The target is a dehydratase from Gammaproteobacteria.

Target sequence: MLDTQRDTPADYSDALYRVYFEVGEWQQIALGAISAFLLERSRDHPAFHFDPASVQRVDHGYALDLPMQLIPEVVRALAERNVAVYQVVRRGRV

Starting nanobody binder, numbered sequentially along the chain: QVQLVESGGGLVQVGGSLRLSCVVSGSVGDIDVMGWYRQAPGKRREMVADIFSDGGTKYAGSVKGRFTISRDNAKKTSYLQMNNVKPEDTGVYYCRLVSLQLYWGQGTQVTVSS

Modelled complex:
Amino acid sequence: MLDTQRDTPADYSDALYRVYFEVGEWQQIALGAISAFLLERSRDHPAFHFDPASVQRVDHGYALDLPMQLIPEVVRALAERNVAVYQVVRRGRV
Amino acid sequence: QVQLVESGGGLVQVGGSLRLSCVVSGSVGDIDVMGWYRQAPGKRREMVADIFSDGGTKYAGSVKGRFTISRDNAKKTSYLQMNNVKPEDTGVYYCRLVSLQLYWGQGTQVTVSS
């Protein structure tokens, strides 16, 4: 079976992608936004187990593993808290 | 400004019970999630329980059925009722709050003795 949807926005599977969100962080507001959203989403998604301690502070942002379909949702969560987002870099499937 | 103070930790016998409390002081705004995490020596900090603003809860598989998280909004307090404790429940228990920002408490030690 060919996986023609891997590494594309059409990947609706539970596969995790390592993603870097470059953000204007102030007093952990960005971390709070990411954590609140992913904690809430994980309660309704049996295959997605989110641990806020797994979010890595790197460079000028955060790296974490999440399903493809949640990437734009994290961007929305950041924007709703007025967090500046400078880059969203999908570094690969985990 | 904002402080999370855990209490209720200590020594407890296997099969026993213990209740942890986390009191939030300061102005935090709307609270999205309150939770409890724990860390055993030499291990990574792990989720134990979360309670959401609508009262919904989520538990780690290892504590489901034994631990209960609750919150008292009037007192800005979260509770973790630990029943039928096991040696693997030993560790430092941290309160965690997610609101506009993410806050951690300093932790309280729970030691389960045989």
């Amino acid at each position: 079976m060919l996986d023609t949807q891997r590494d594309t926005p059409a990947d609706y599977s539970d596969a995790l992608y390592r993603v870097y969100f470059e953000v204007g962080e102030w007093q952990q507001i960005a971390l709070g936004a990411i954590s609140a959203f992913l904690l809430e989403r994980s309660r309704d998604h049996p295959a997605f187990h989110f641990d806020p301690a797994s979010v890595q502070r790197v460079d000028h942002g955060y790296a974490l593993d999440l399903p493809m379909q949640l990437i734009p949702e994290v961007v929305r969560a950041l924007a709703e808290r007025n967090v500046a987002v400078y880059q969203v870099v999908r570094r690969g499937r985990v | 400004q904002v402080q999370l103070v855990e209490s209720g930790g200590g020594l407890v016998q296997v099969g026993g019970s213990l209740r942890l409390s986390c009191v939030v002081s300061g102005s935090v705004g709307d609270i999205d999630v309150m939770g409890w995490y724990r860390q055993a020596p030499g291990k990574r900090r792990e989720m134990v329980a979360d309670i959401f603003s609508d009262g919904g809860t989520k538990y780690a598989g290892s504590v489901k059925g034994r631990f209960t998280i609750s919150r008292d909004n009037a007192k800005k307090t979260s509770y973790l009722q630990m029943n039928n404790v096991k040696p693997e429940d030993t560790g430092v228990y941290y309160c965690r709050l997610v609101s506009l920002q993410l806050y951690w408490g300093q932790g309280t030690q729970v030691t389960v003795s045989s």

The structures here are computed rather than measured, so read every effect on binding as a prediction.

The predicted binding call for L102->M is a loss. In the parent, this CDR3 leucine rests against L31, on a helix of the target. With methionine, the model no longer settles on a reliable binding geometry, so there are no new contacts to compare. Both residues are hydrophobic, which suggests that the longer, more flexible chain is a poorer fit in shape. The leucine stays.

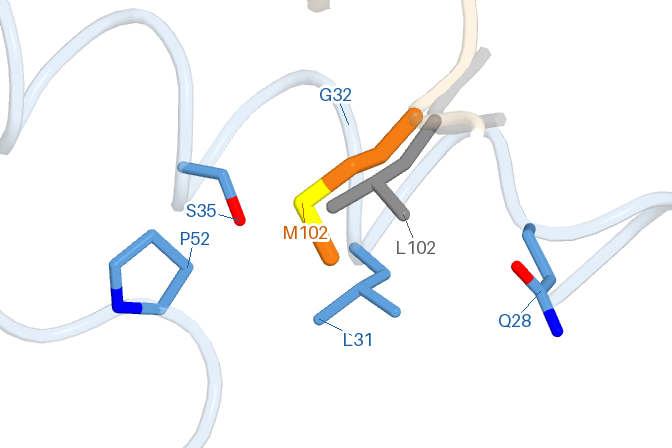
The binder's L102->M near target L31, G32, S35 and P52, with the old side chain gray, the new one orange and the target's residues blue. Throughout, dashed lines are the polar contacts of just the one model drawn; only those that persist from model to model count as bonds in the text.

With R96->I, the modelled interaction with the target benefits. The CDR3 arginine only grazes target L39 and P52, whereas isoleucine sits against P52, and the binder's framework W104 gains contact with target A53. A charged group is costly to bury without a partner, so a compact hydrocarbon probably suits this nonpolar patch better. This mutant becomes the parent.

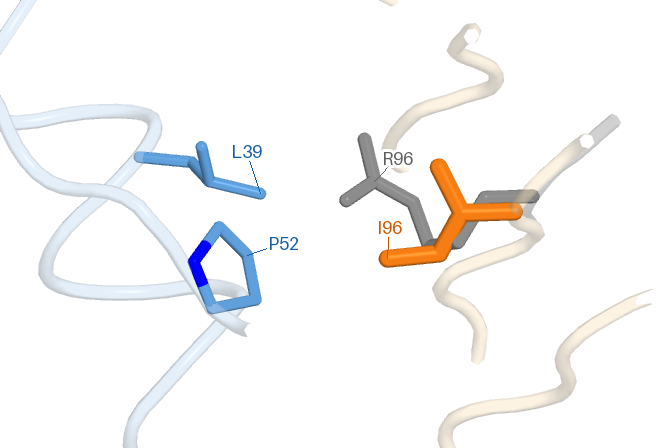
The binder's R96->I with target L39 and P52.

For L100->I, the predicted effect on binding is neutral. Both versions of this CDR3 residue make a hydrogen bond to target R81 through their own backbone. A main-chain bond does not require a particular side chain, which may be why exchanging one isomer for the other matters so little. The parent keeps L100.

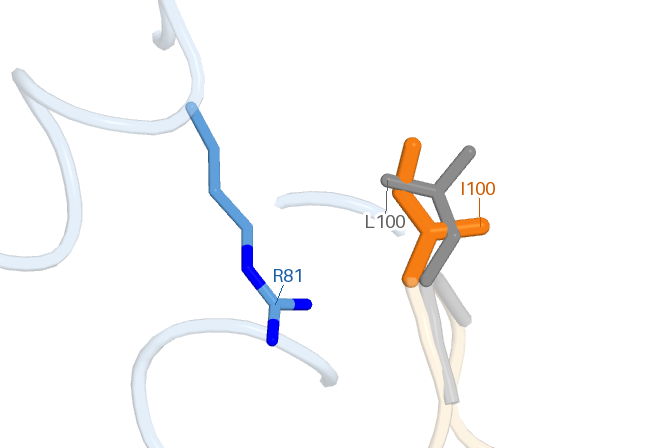
The binder's L100->I with target R81.

The short version for D32->E: binding is expected to improve. This CDR1 residue forms a salt bridge with target R81 both before and after, so the contacts alone do not explain the gain. Glutamate carries the same charge one methylene farther out and may meet the arginine with less strain. E32 is carried forward.

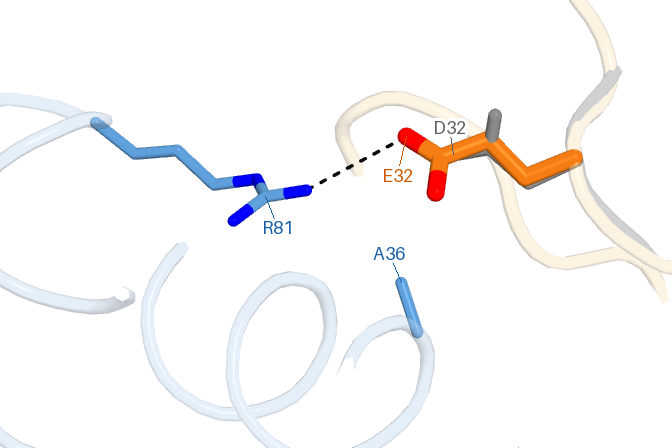
The binder's D32->E with target A36 and R81.

In predicted binding, the F52->I mutant is severely impaired. The parent's CDR2 phenylalanine lies across L39, E40 and R43 on the target helix, and with isoleucine no dependable complex emerges. A broad, flat ring can cover a leucine and the aliphatic stems of charged residues at once. A smaller branched chain presumably cannot, despite being hydrophobic too. The binder retains F52.

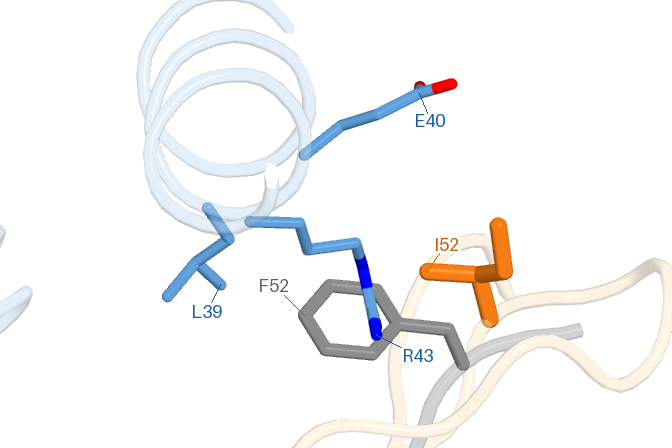
The binder's F52->I with target L39, E40 and R43.

Upon D54->E/G56->S, both in CDR2, the complex is predicted to form less readily. E54 preserves the salt bridge to target R43 and also leans against that residue, while S56, like the glycine, only brushes it. Elsewhere, binder K58 loses a hydrogen bond to target S42, and binder E32 comes close to the like charge of target E40. These shifts could account for the loss, but we cannot assign it to either substitution. Neither is kept.

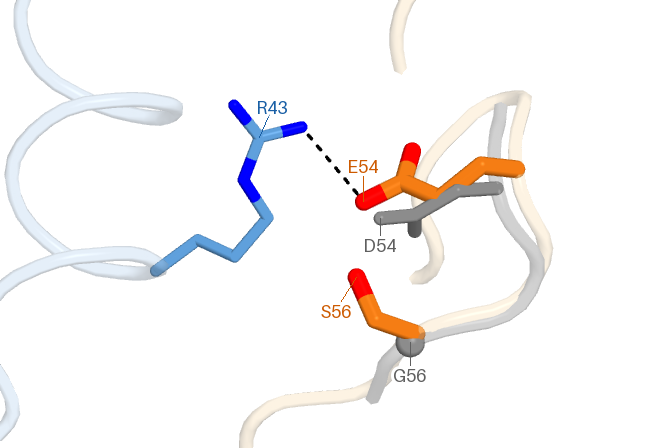
The binder's D54->E/G56->S with target R43.

For G56->L, the computed verdict is a loss of binding. Leucine makes real contact with target R43, which glycine hardly reaches, so the added contact does not explain the result. Glycine allows backbone angles that other residues find costly, and the CDR2 turn may depend on that freedom. The parent is unchanged.

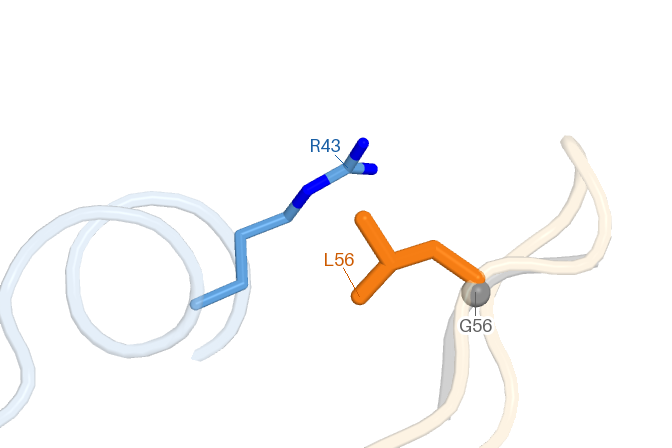
The binder's G56->L with target R43.

With L102->Y, the predicted interaction suffers badly. Tyrosine touches target L31 and P52, just as leucine does in this parent, but binder I96 loses its own contact with P52. The bulky ring probably crowds the patch that the two binder residues share. Together with the methionine result, this suggests little room for a longer side chain at 102. Tyrosine is not adopted.

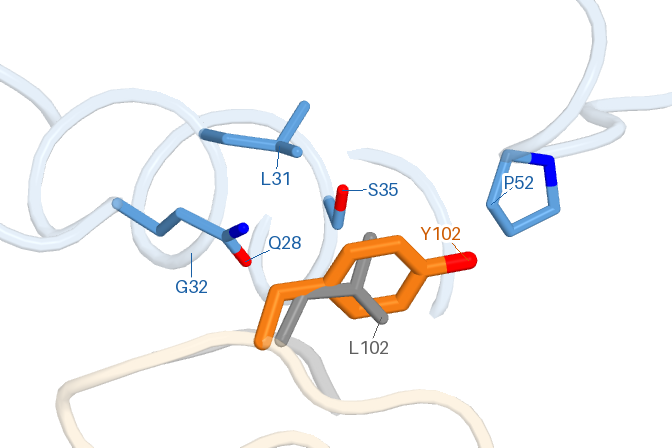
The binder's L102->Y near target L31, G32, S35 and P52.

The modelled effect of V33->M is unfavorable for binding. Either side chain at this CDR1 position rests on target L39, but in the mutant the binder's framework Y37 loses contact with target D51. Valine already reaches the leucine, so the extra length of methionine may simply nudge the neighboring surfaces apart. V33 remains.

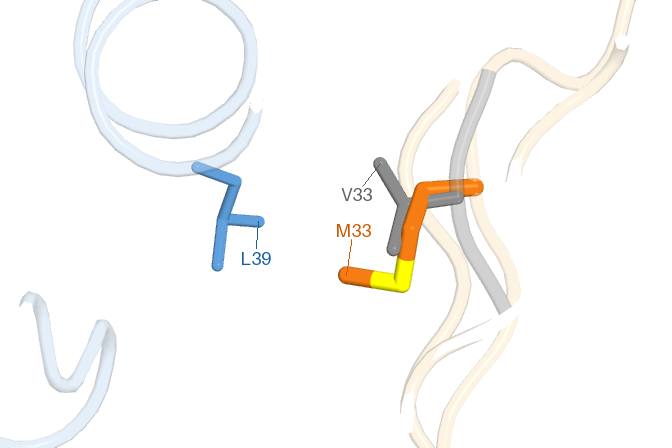
The binder's V33->M with target L39.

In brief, K58->Q is predicted to leave binding about the same. The CDR2 lysine makes hydrogen bonds to both the side chain and the backbone of target S42. Glutamine keeps only the side-chain bond, and binder Y37 loses contact with target D51. A neutral hydrogen-bonding group seems adequate in this parent, but it offers no advantage, and the lysine stays.

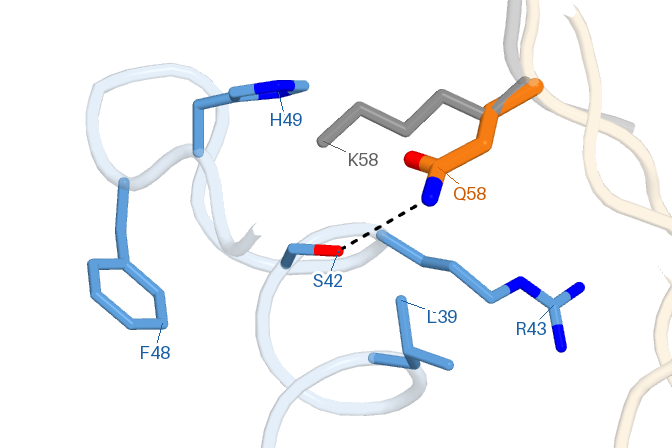
The binder's K58->Q near target L39, S42, R43, F48 and H49.

As for binding, the D50->P/L100->T mutant is computed to be improved. Both positions actually touch the target less. In CDR2, D50 grazes target L39, and proline has no steady contact. In CDR3, L100 lies against target I29 in this parent, and threonine only skims I29 and G32.

The new bonds appear elsewhere. Binder Y37 makes a hydrogen bond to the backbone of target F50, and binder K58 gives up a bond to target S42 while gaining bonds to the backbone of H45 and F48. Removing a charge near target L39, or trimming the side chain at 100, may let the binder settle against this target loop. We cannot separate the two effects, and both substitutions enter the parent.

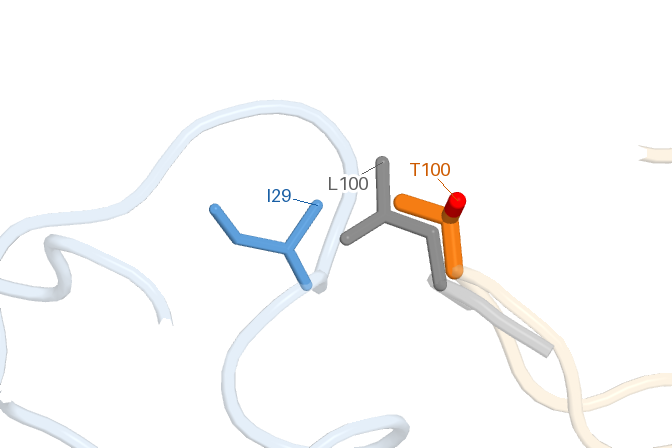
The binder's L100->T, one of the two substitutions, with target I29.

Upon L102->V, the modelled complex forms more readily. Valine holds the contact with target L31 but gives up the one with P52, and the binder's framework M47 loses touch with target H49. The lost contacts do not account for a gain. Size offers a possible reading: methionine and tyrosine both fare worse than leucine, and the shorter valine fares better, as we would expect in a tight space. V102 is carried forward.

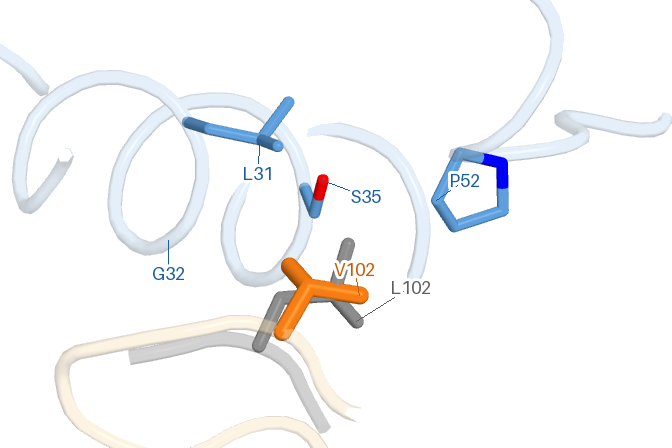
The binder's L102->V near target L31, G32, S35 and P52.

The call for G56->N is a large predicted loss of binding. Asparagine presses against target R43, and binder K58 now does too. Meanwhile, binder D54 loses its salt bridge to R43, and K58 loses its bond to the backbone of target F48. A side chain at 56 appears to disturb the arrangement around the arginine, here trading specific polar bonds for mere contact. The glycine is kept.

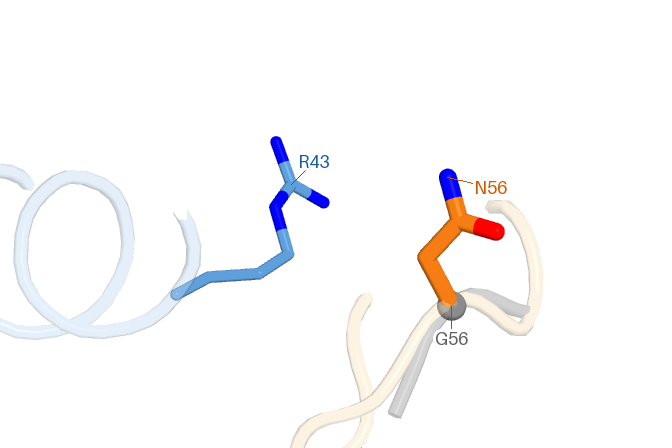
The binder's G56->N with target R43.

With E32->Q/S99->Y, the computed interaction suffers. Glutamine reduces the salt bridge with target R81 to a hydrogen bond. In CDR3, S99 makes only glancing contact with target G32, and tyrosine, for all its size, does no more than graze R81. Losing the charge pair is a plausible cause, although the tyrosine could also contribute. The parent takes neither substitution.

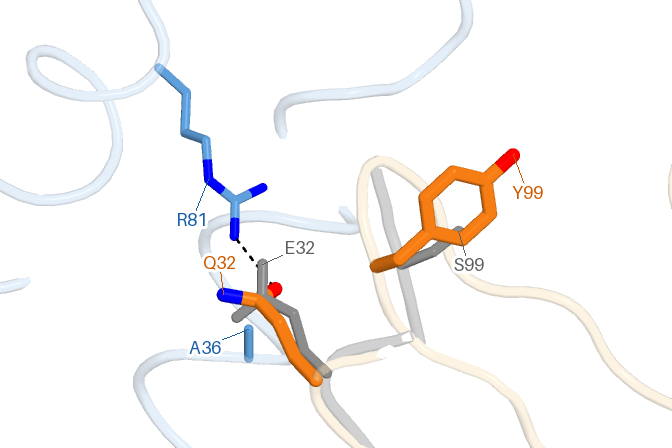
The binder's E32->Q/S99->Y with target A36 and R81.

The effect of Q101->T is predicted to be favorable for binding. The CDR3 glutamine makes a hydrogen bond to the backbone of target Q27. Threonine bonds to the backbone of Q28 instead and also nestles against that residue. A short, branched side chain has less freedom to lose on binding, which may make it the better partner for this target loop. The mutant becomes the parent.

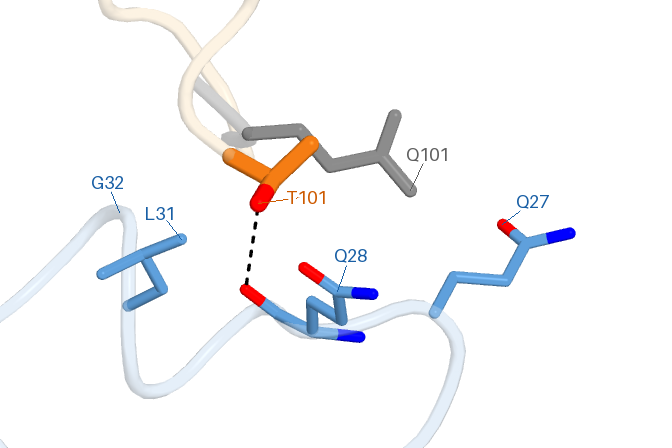
The binder's Q101->T near target Q27, Q28, L31 and G32.

Put shortly, I96->R/V102->L is expected to bind far worse. In this parent, I96 contacts target P52, and V102 contacts both L31 and P52. Restoring the two starting residues leaves the model without a trustworthy placement for the binder. We cannot divide the loss between them, but it agrees with the separate gains from isoleucine and valine. Both of those stay.

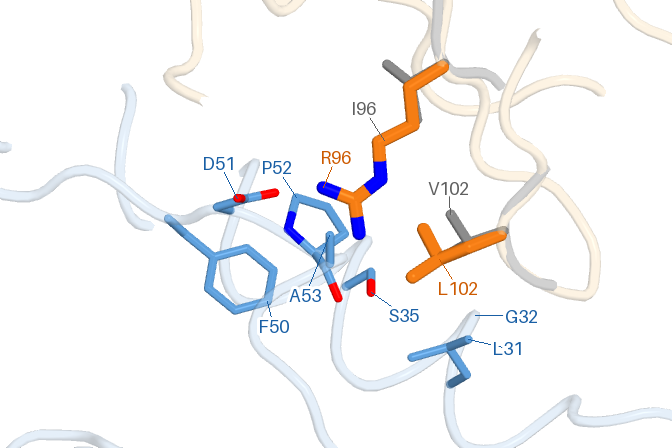
The binder's I96->R/V102->L, laid onto the parent's pose, near target L31, F50, D51, P52 and A53.

In the current parent, G56->L leaves predicted binding impaired. Leucine again lies against target R43, which glycine scarcely meets, and this time binder K58 loses its bond to the backbone of target H45. The same substitution is thus unfavorable in two backgrounds, supporting the idea that this part of CDR2 works best without a side chain. G56 stays.

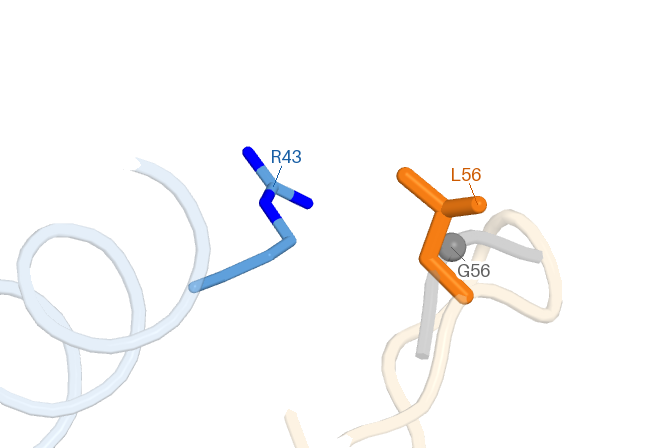
The binder's G56->L in the current parent, with target R43.

The best design overall is the Q101->T mutant, which carries D32->E/D50->P/R96->I/L100->T/Q101->T/L102->V relative to the start. It is predicted to bind far better than the starting nanobody, and its interface is modelled with confidence.

Final sequence: QVQLVESGGGLVQVGGSLRLSCVVSGSVGDIEVMGWYRQAPGKRREMVAPIFSDGGTKYAGSVKGRFTISRDNAKKTSYLQMNNVKPEDTGVYYCILVSTTVYWGQGTQVTVSS

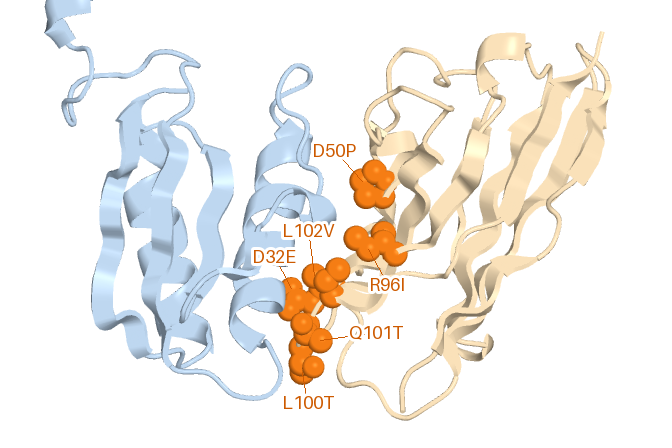
The whole final complex, with the target pale blue, the binder pale orange and the side chains that differ from the start as orange spheres.

What, then, does this target want from a binder? The predictions favor compact hydrophobic side chains around target L31, P52 and A53: isoleucine at binder position 96 and valine at 102, with framework Y37 and W104 alongside. Along the target helix bearing A36 and L39, they favor the aromatic ring at binder 52 and the small valine at 33, while binder V98 covers A36.

The polar contacts in the favored design are acids facing the target's arginines, binder E32 for R81 and D54 for R43, and hydrogen bonds to the target's backbone. Binder T101 bonds to Q28, Y37 to F50, and K58 to S42, H45 and F48, although glutamine at 58 does about as well in an earlier parent. Binder P50 and T100 are favored as a pair.

The predictions argue against arginine at binder 96, long or bulky residues at 102, methionine at 33, giving up the ring at 52, and replacing the glycine at 56. Removing the charge at 32 is also suspect, though it is seen only alongside another substitution. On this surface, a side chain that fits and leaves its neighbors' bonds intact tends to be favored over one that simply touches more of the target.